# Substitutions in a minibinder against a YfiR family protein

The target is a YfiR family protein from Pseudomonadota.

Target sequence: MKTALIYKLTKFVTWPERSAGMAPMFVLCVMGGEEMHDALQVLENRQVNNRSIRLLFLDSAEQEMEQCQLVYFSRNGRARIATYLGRLRDSATLTVGDAEGFAGDGGMVEITQHGRRLGFDINLSSAKRSGLSLAAPLLDLANIVEAP

Starting binder sequence: NRIRRRLGDERLYRLFRKVALYRWLFRGDSFEKTVPGLTAEDVREDIRALARKHGVRVTEGEVDRLVEVTLDYFA

Predicted complex (target, then binder):
Amino acid sequence: MKTALIYKLTKFVTWPERSAGMAPMFVLCVMGGEEMHDALQVLENRQVNNRSIRLLFLDSAEQEMEQCQLVYFSRNGRARIATYLGRLRDSATLTVGDAEGFAGDGGMVEITQHGRRLGFDINLSSAKRSGLSLAAPLLDLANIVEAP
Amino acid sequence: NRIRRRLGDERLYRLFRKVALYRWLFRGDSFEKTVPGLTAEDVREDIRALARKHGVRVTEGEVDRLVEVTLDYFA
């Protein structure tokens, strides 16, 4: 479920050219979510913007965080969310999480669930400050979180 | 465009595209277009939610048509 959703989301995001210029891979990073590791491996067969996806699990490779184009914060890795969002503040890195309040806390895309209905809460101001562009069709489906 | 012709209305076609995008994005772990077990009831719920969100007025007949087209699209 979430593996495919994270991949599909990248189709609606544009990273600034500078962040993509010298990177041969699209580095998809994961904080927590060890139970998802096998499911996530299918992403290494796929591409984002003609770059092959490289998975990086930050729990054991924290110093490589600067390479990430996308960081997925699993609910199970919740204790470190604030620290990592702070470190990524000046990076053109898409932050995605499924913990309640993620978007309100400065994350860019929160995967939400209301009953049986999944959705997105998007902190558009956070994404814009990082230089990321989110396509209109995605924003049309999302709940835009007002940033303080 | 076969779907556009079946719906006969640009307003309905635009709503269909939102519904189709929503279903594609939020279908579990599947990367595939087809969704086994997709029901008319599930699609109807999505149509009504997205119509309300975007201020699109639809009749019950128009909802039925959108359901039919959407189920065929994901078959």
């Amino acid at each position: 479920m979430k593996t495919a959703l994270i991949y599909k989301l990248t189709k609606f995001v544009t990273w600034p050219e500078r962040s993509a210029g010298m990177a041969p891979m699209f580095v998809l990073c994961v904080m927590g979510g060890e139970e998802m590791h096998d499911a996530l491996q299918v992403l290494e067969n796929r591409q984002v913007n003609n770059r092959s996806i490289r998975l990086l699990f930050l729990d054991s490779a924290e110093q490589e965080m600067e390479q990430c184009q996308l960081v997925y914060f699993s609910r199970n890795g919740r204790a470190r969310i604030a620290t990592y969002l702070g470190r990524l503040r000046d990076s053109a890195t898409l932050t995605v999480g499924d913990a309640e309040g993620f978007a309100g806390d400065g994350g860019m895309v929160e995967i939400t669930q209301h009953g049986r209905r999944l959705g997105f809460d998007i902190n558009l101001s956070s994404a814009k400050r990082s230089g990321l562009s989110l396509a209109a069709p995605l924003l049309d489906l999302a709940n835009i979180v007002e940033a303080p | 465009n076969r779907i556009r012709r079946r719906l006969g209305d640009e307003r309905l076609y635009r709503l269909f595209r939102k519904v189709a995008l929503y279903r594609w994005l939020f279908r579990g772990d599947s990367f595939e277009k087809t969704v086994p077990g997709l029901t008319a009831e599930d699609v109807r719920e999505d149509i009504r939610a997205l119509a309300r969100k975007h201020g699109v007025r639809v009749t019950e007949g128009e909802v039925d048509r959108l359901v039919e087209v959407t189920l065929d699209y994901f078959a």

Every structure here, and every verdict on whether binding rises, falls or holds, is computed rather than measured.

## Tyrosine in place of Ser30

Problem: Is predicted binding preserved, improved or reduced following this substitution in the starting binder?

Solution: Improved, by a large margin. In the binder's loop, Ser30 makes a backbone hydrogen bond to target Lys8. Tyrosine instead packs against target Thr3, Ala4, Val42 and Leu43 and hydrogen-bonds to Thr3 and the Ala4 backbone, while binder Leu25 and Gly28 gain backbone bonds to Lys8. The ring plausibly suits this mostly nonpolar patch, though it takes over some packing from binder Phe31. This variant becomes the working design.

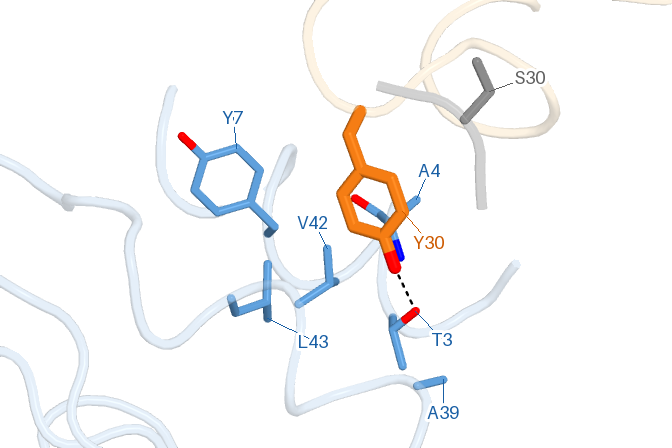
Tyrosine (orange) in place of Ser30 (gray, old binder overlaid on the new pose), with target residues including Thr3, Ala4, Val42 and Leu43 in blue. In every panel, a dashed line is a polar contact in that particular model; only those that persist from model to model count as bonds in the text.

## Tyrosine in place of Arg23

Problem: Does this substitution help, hurt or leave binding alone?

Solution: It hurts, in the prediction. Binder Arg23, on the second helix, lies near the like-charged target Arg117, and tyrosine removes that pairing without making a steady contact. However, binder Tyr22 loses its contacts with target Arg117, Leu118 and Leu141, which may outweigh the relief. Arg23 stays.

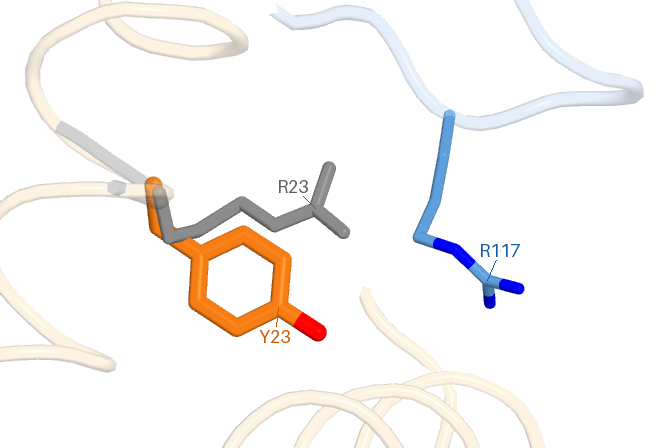
Tyrosine in place of Arg23, with target Arg117.

## Aspartate in place of Leu25, isoleucine in place of Phe26, tryptophan in place of Asp46

Problem: Would ordering this variant give me a better binder than I have now?

Solution: No, a far worse one is predicted, with no reliable binding pose. In the working design, Leu25 and Phe26 together cover target Leu5 and Phe120, and Asp46 forms a salt bridge with target Arg117. Putting a charge on that greasy surface, removing a ring and breaking the bridge could each contribute. None is kept.

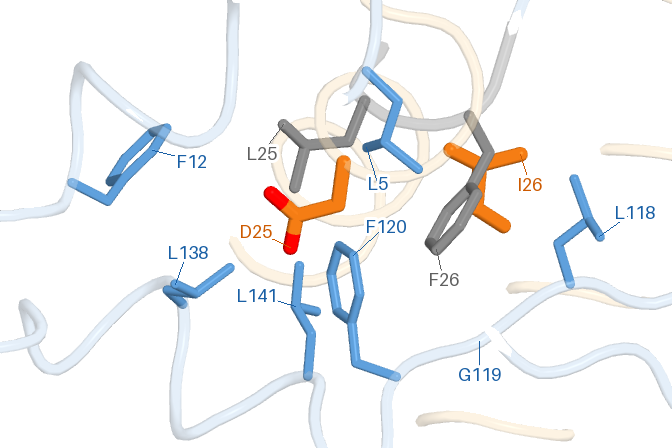
Aspartate in place of Leu25 and isoleucine in place of Phe26, overlaid on the earlier pose, with target Leu5, Leu118 and Phe120.

## Valine in place of Ile3, tryptophan in place of Phe16, alanine in place of Arg23

Problem: How would these substitutions change the interaction with the target?

Solution: They are predicted to strengthen it. Binder positions 3 and 16 have no steady target contact before or after. Alanine removes the like-charge pairing with target Arg117, though binder Arg27 now approaches that residue, and binder Trp24 regains packing on target Phe12. The contacts do not single out a cause. All three enter the working design.

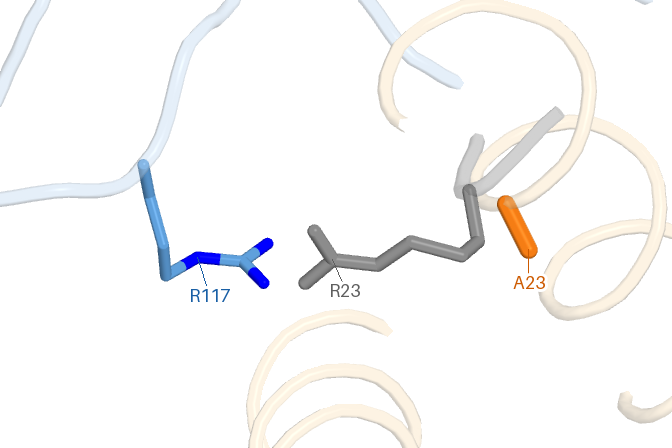
Alanine in place of Arg23, with target Arg117.

## Proline in place of Leu25, valine in place of Arg27, leucine in place of Lys53

Problem: Would this variant bind more weakly than the working design, or more strongly?

Solution: Far more weakly, the prediction says, and no dependable pose emerges. Binder Leu25 normally packs on target Leu5, Lys8 and Phe120, and Lys53 contacts target Leu141 and Ala142. Proline tends to break helices, making it a likely but unproven culprit. Any benefit from removing Arg27's charge near target Arg117 is hidden. The variant is dropped.

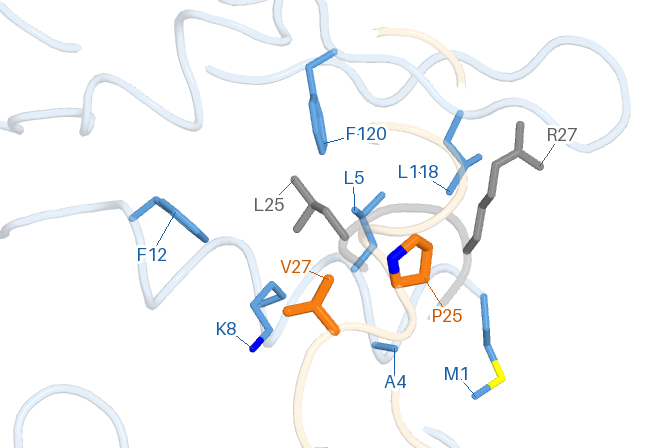
Proline in place of Leu25 and valine in place of Arg27, with target Leu5, Lys8 and Phe120.

## Glutamate in place of Tyr22, asparagine in place of Phe26, glutamate in place of Lys53

Problem: Could you tell me whether these substitutions tend to improve or spoil binding?

Solution: They spoil predicted binding badly. Both glutamates form salt bridges with target Arg117, but Asn26 loses the ring's packing on target Leu5 and Leu118 through Phe120. The pose shifts, breaking binder Lys18's bridge to target Asp140 and Leu21's packing on target Phe12 and Pro137. New charge pairs apparently cannot replace the nonpolar contacts. The working design stands.

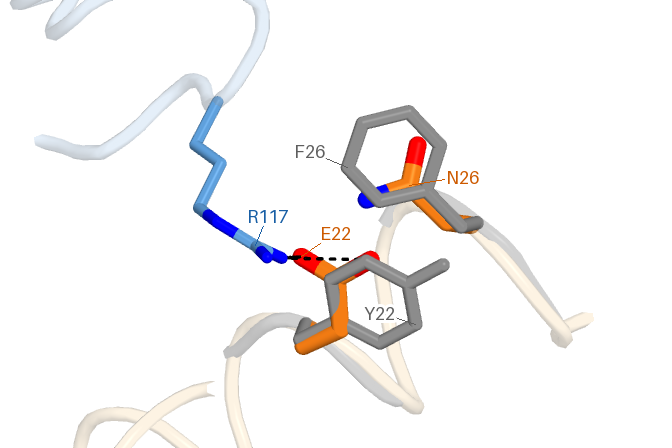
Asparagine in place of Phe26 and glutamate in place of Tyr22, old binder overlaid on the new pose, with target Arg117.

## Serine in place of Asn1, Asp29 and Thr59

Problem: Is binding preserved, improved or reduced following these three substitutions?

Solution: Improved, as modelled. All three sit in binder loops. Positions 1 and 59 make no steady target contact, and Ser29 keeps the backbone hydrogen bond that aspartate makes to target Lys8. The contacts leave the gain unexplained. All three serines are carried forward.

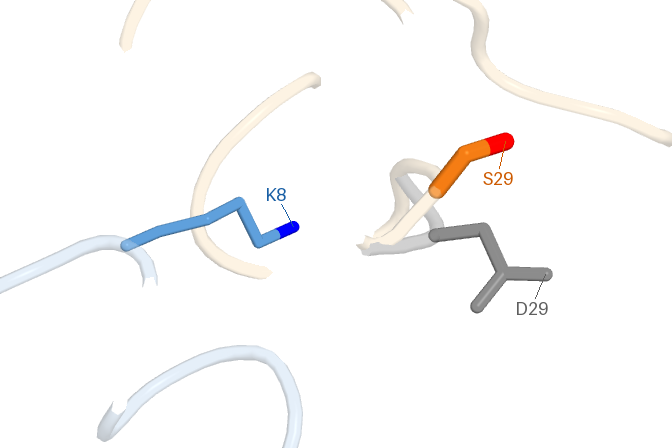
Serine in place of Asp29, with target Lys8.

## Tyrosine in place of Phe26, aspartate in place of Glu45, alanine in place of Leu50

Problem: Rate this combination: helps, hurts or neutral?

Solution: Hurts, with a large predicted loss. Binder Tyr26 keeps phenylalanine's packing and adds a hydrogen bond to the target Phe120 backbone. Asp45 trades packing on target Arg117 for a salt bridge to Arg116, and Ala50 loses a faint contact with target Leu141. Binder Tyr22 also leaves Leu141, and His54 loses its bond to target Asp140. That loosening, or the cost of burying a hydroxyl, may be responsible. None is kept.

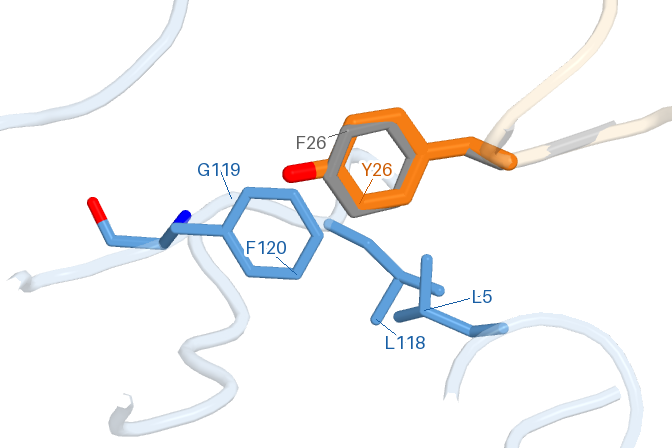
Tyrosine in place of Phe26, with target Leu5, Leu118, Gly119 and Phe120.

## Glutamate in place of Lys53

Problem: Would ordering this variant get me a better binder?

Solution: No, an equivalent one is predicted. On the binder's third helix, Lys53 packs on target Leu141 and hydrogen-bonds to the Ala142 backbone. Glutamate bridges to target Arg117 instead, while binder Lys18's bridge to target Asp140 gives way to a backbone hydrogen bond. The trades seem to cancel, suggesting that the earlier failure with Glu53 owes more to positions 22 and 26. Lys53 stays.

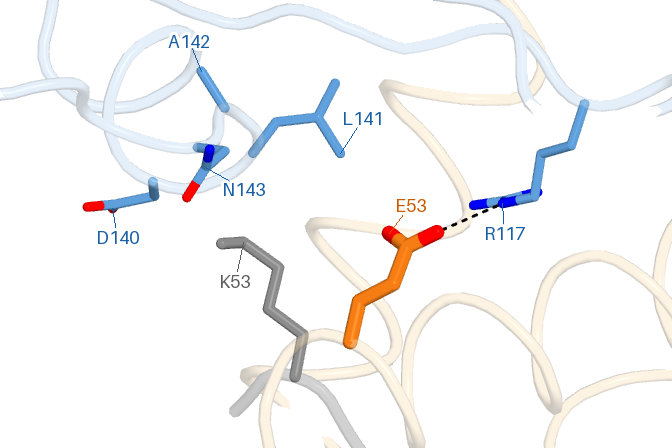
Glutamate in place of Lys53, with target Arg117, Leu141 and Ala142.

## Glutamate in place of Lys18, aspartate in place of Phe31, proline in place of Ala49

Problem: How would this combination change the interaction?

Solution: It is expected to weaken it. Binder Glu18 turns a salt bridge with target Asp140 into a like-charge pairing. Asp31 bridges to target Arg46 but gives up the ring's packing on target Tyr7 and Leu43. Pro49 packs on target Arg117, yet may strain the binder's third helix. Any of these could contribute, and the variant is set aside.

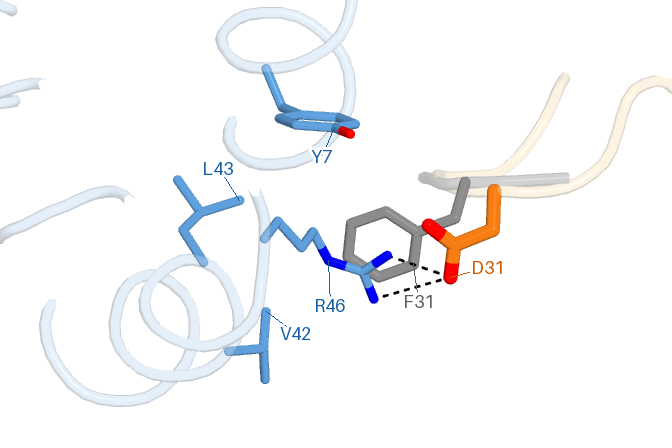
Aspartate in place of Phe31, with target Tyr7, Leu43 and Arg46.

## Glutamate in place of Phe26

Problem: Would this variant bind the target more weakly or more strongly?

Solution: Much more weakly, by prediction. Binder Phe26 rests against target Leu5, Leu118, Gly119 and Phe120, whereas glutamate only grazes target Met1. A carboxylate favors water over such a hydrophobic surface. This lone substitution is direct evidence that Phe26 anchors the modelled complex, and phenylalanine stays.

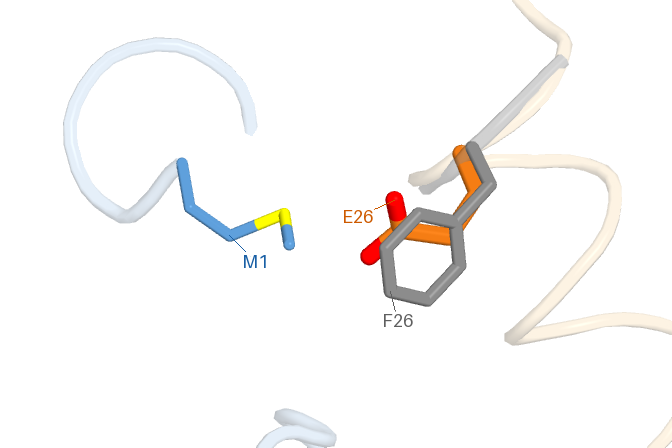
Glutamate in place of Phe26, old binder overlaid on the new pose, with target Met1.

## Arginine in place of Asp46

Problem: Does this substitution tend to improve or spoil binding?

Solution: It tends to spoil it, in the model. Binder Asp46 forms a salt bridge with target Arg117, and arginine sets a positive charge there instead. Binder Glu45 picks up a bridge to Arg117, but Tyr22 stops packing on it. Repulsion and lost packing probably explain the decline. Asp46 is retained.

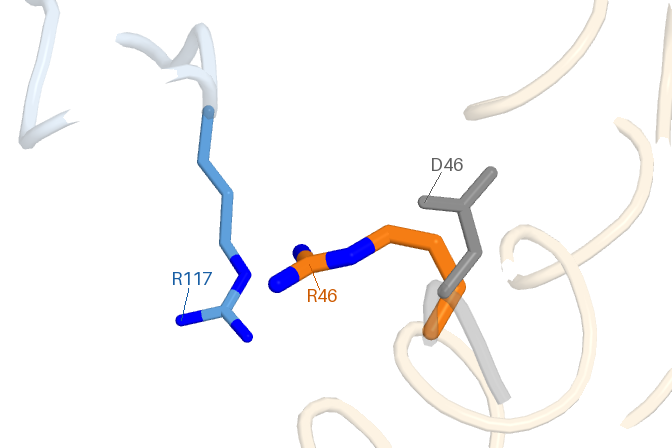
Arginine in place of binder Asp46, with target Arg117.

## Leucine in place of Tyr30, methionine in place of Phe31, lysine in place of Leu50

Problem: Is binding preserved, improved or reduced following these substitutions?

Solution: Reduced, as computed. Binder Leu30 loses the hydrogen bond to target Thr3 and takes over Phe31's packing on target Tyr7, Leu43 and Arg46, while Met31 makes no steady contact. Lys50 brings a like charge near target Arg117. Thinner loop packing and repulsion are both plausible causes. The working design is unchanged.

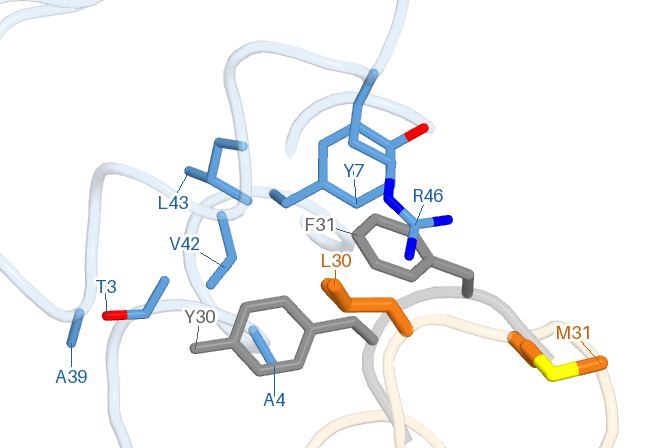
Leucine in place of Tyr30 and methionine in place of Phe31, with target Thr3, Tyr7, Leu43 and Arg46.

## Isoleucine in place of Leu50

Problem: Rate this substitution: helps, hurts or neutral?

Solution: Neutral, in the prediction. Binder Leu50 only brushes target Leu141, and isoleucine brushes target Arg117 instead. A similar nonpolar side chain seems to be tolerated at this edge of the interface. Leu50 stays.

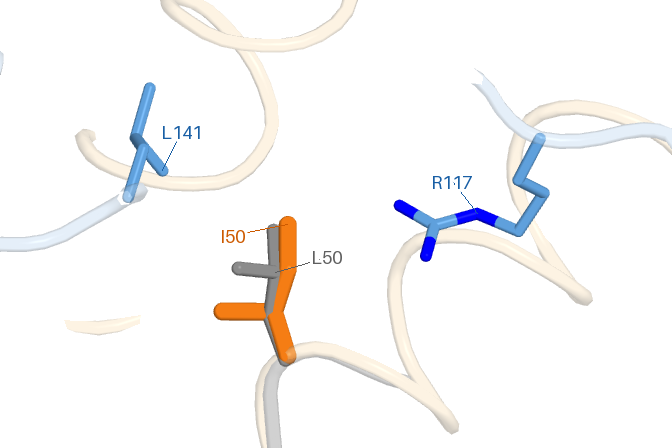
Isoleucine in place of Leu50, with target Arg117 and Leu141.

## Arginine in place of Lys18, alanine in place of Leu21, tryptophan in place of Phe31

Problem: Would ordering this variant give me a better binder?

Solution: No, a much worse one is expected. Binder Arg18 keeps its charge but loses the bridge to target Asp140. Ala21 gives up leucine's packing on target Phe12 and Pro137 and hardly reaches Leu141. Trp31 still packs on target Tyr7 and Arg46, exchanging Leu43 for Val42. The losses at 18 and 21 look the likelier causes, though neither is isolated. None is kept.

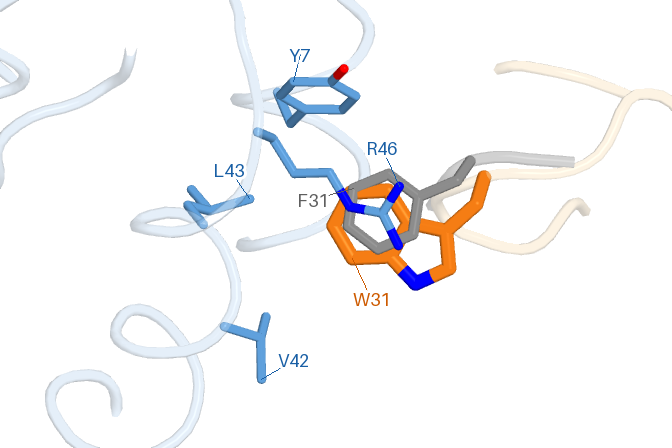
Tryptophan in place of Phe31, with target Tyr7, Val42, Leu43 and Arg46.

## Tyrosine in place of Trp24, asparagine in place of Gly28, tyrosine in place of His54

Problem: How would these substitutions change the interaction?

Solution: They would weaken it greatly, as modelled. Binder Tyr24 keeps target Lys8 and Phe12 but loses tryptophan's packing on Lys11. Asn28 retains the backbone bond to Lys8, although binder Leu25 and Ser29 lose contacts there. Tyr54 hydrogen-bonds to the backbone of target Asp140 and Leu141. The smaller ring or the loss of glycine's flexibility may unsettle the end of the second helix. The variant is dropped.

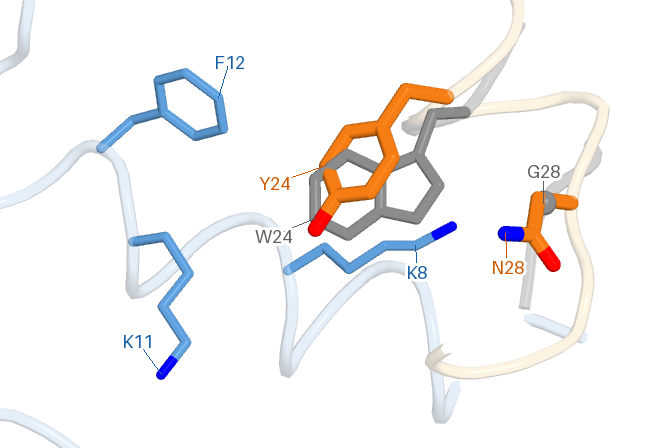
Tyrosine in place of Trp24 and asparagine in place of Gly28, with target Lys8, Lys11 and Phe12.

## Serine in place of Tyr30

Problem: Would this variant bind more weakly than the working design, or more strongly?

Solution: Probably neither; the predictions are roughly equal. Binder Ser30 gives up tyrosine's packing and bonds through the backbone to target Lys8, replacing the bonds from Leu25, Gly28 and Ser29. Binder Phe31 regains target Ala4. Tyrosine's large early advantage therefore seems to depend on the surrounding sequence, for reasons the contacts do not reveal. Tyr30 stays.

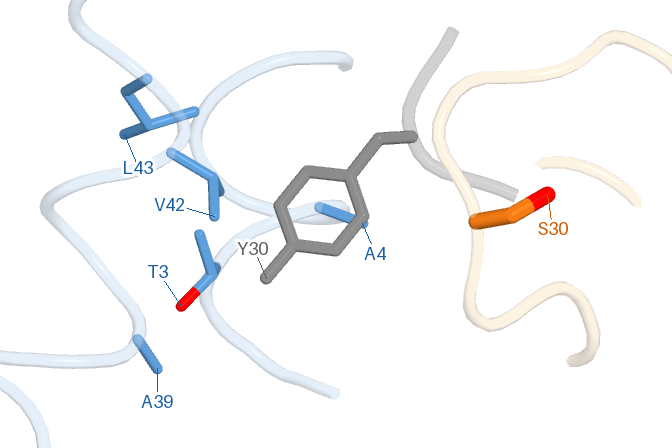
Serine in place of Tyr30, with target Thr3, Ala4, Val42 and Leu43.

## Lysine in place of Tyr22, arginine in place of Trp24, glutamine in place of Leu50

Problem: Do these substitutions tend to improve or spoil binding?

Solution: They spoil it severely, according to the prediction. Binder Lys22 loses the bond to the target Leu118 backbone and puts a like charge near target Arg117. Arg24 keeps its backbone bond to target Lys8 but loses all packing on Lys8, Lys11 and Phe12. Gln50 only skims target Asp140 and Leu141. Exchanging rings for positive charges probably suits this basic surface poorly. None is kept.

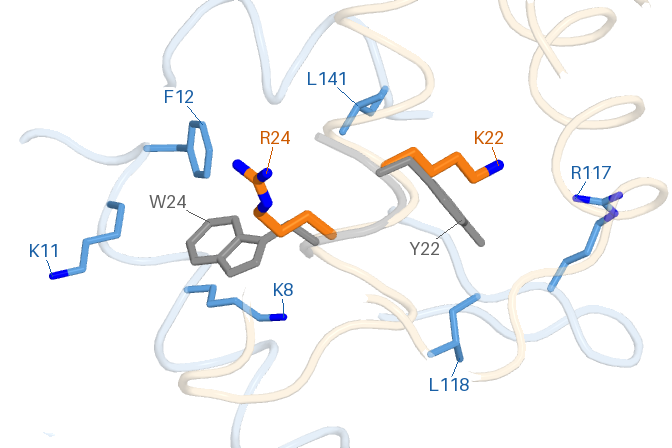
Lysine in place of Tyr22 and arginine in place of Trp24, with target Lys8, Lys11, Phe12 and Arg117.

## Aspartate in place of Ser29, serine in place of Tyr30, threonine in place of Ser59

Problem: Is binding preserved, improved or reduced following these substitutions?

Solution: Preserved, as predicted. All three restore the starting binder's residues. Asp29 only grazes target Met1 and Ala4, Ser30 takes over backbone bonding to target Lys8, and Thr59 makes no steady contact. Phe31 again picks up target Ala4, suggesting that the loop has two comparable arrangements. The working design stands.

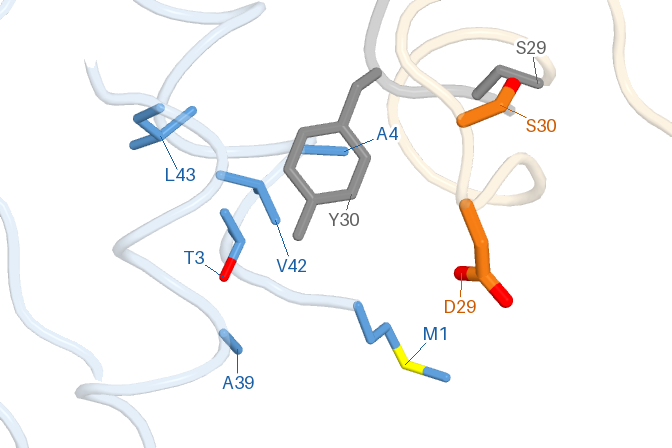
Serine in place of Tyr30 and aspartate in place of Ser29, with target Met1, Thr3, Ala4 and Leu43.

## The final design

The best design carries Ser1, Val3, Trp16, Ala23, Ser29, Tyr30 and Ser59. It is predicted to bind far better than the starting binder, with a confidently modelled interface.

Final binder sequence: SRVRRRLGDERLYRLWRKVALYAWLFRGSYFEKTVPGLTAEDVREDIRALARKHGVRVSEGEVDRLVEVTLDYFA

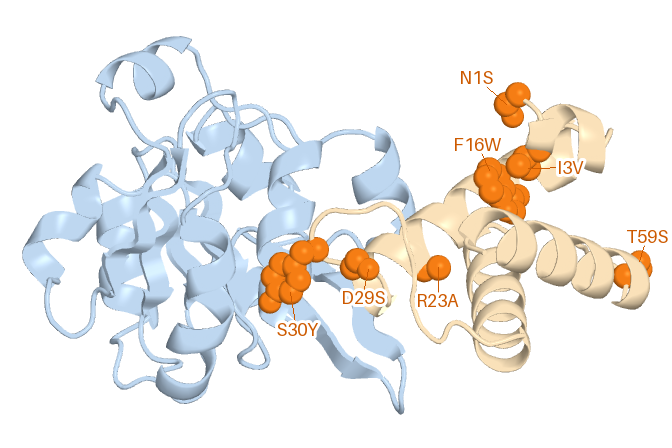
The final complex, with the target pale blue, the binder pale orange and side chains that differ from the start as orange spheres.

## What this target wants from a binder

The predictions favor a hydrophobic face on the binder's second helix. Phe26, against target Leu5 and Leu118 through Phe120, has the clearest support. Evidence from combined substitutions also favors leucines at 21 and 25 and aromatic rings at 22 and 24, which together cover target Lys8, Lys11, Phe12, Pro137 and Leu141.

Around that face, they favor an acid at binder position 46 for target Arg117 and lysine at 18 for target Asp140. The binder's loop does well with Gly28, backbone bonds to target Lys8, and Phe31 against target Tyr7 and Leu43. Position 30 accepts tyrosine or serine in the final context, 50 accepts leucine or isoleucine, and 53 accepts lysine or glutamate.

The predictions argue against polar or charged side chains on the hydrophobic face, added positive charge near target Arg117, tyrosine at binder position 23 and, less certainly, proline within the helices.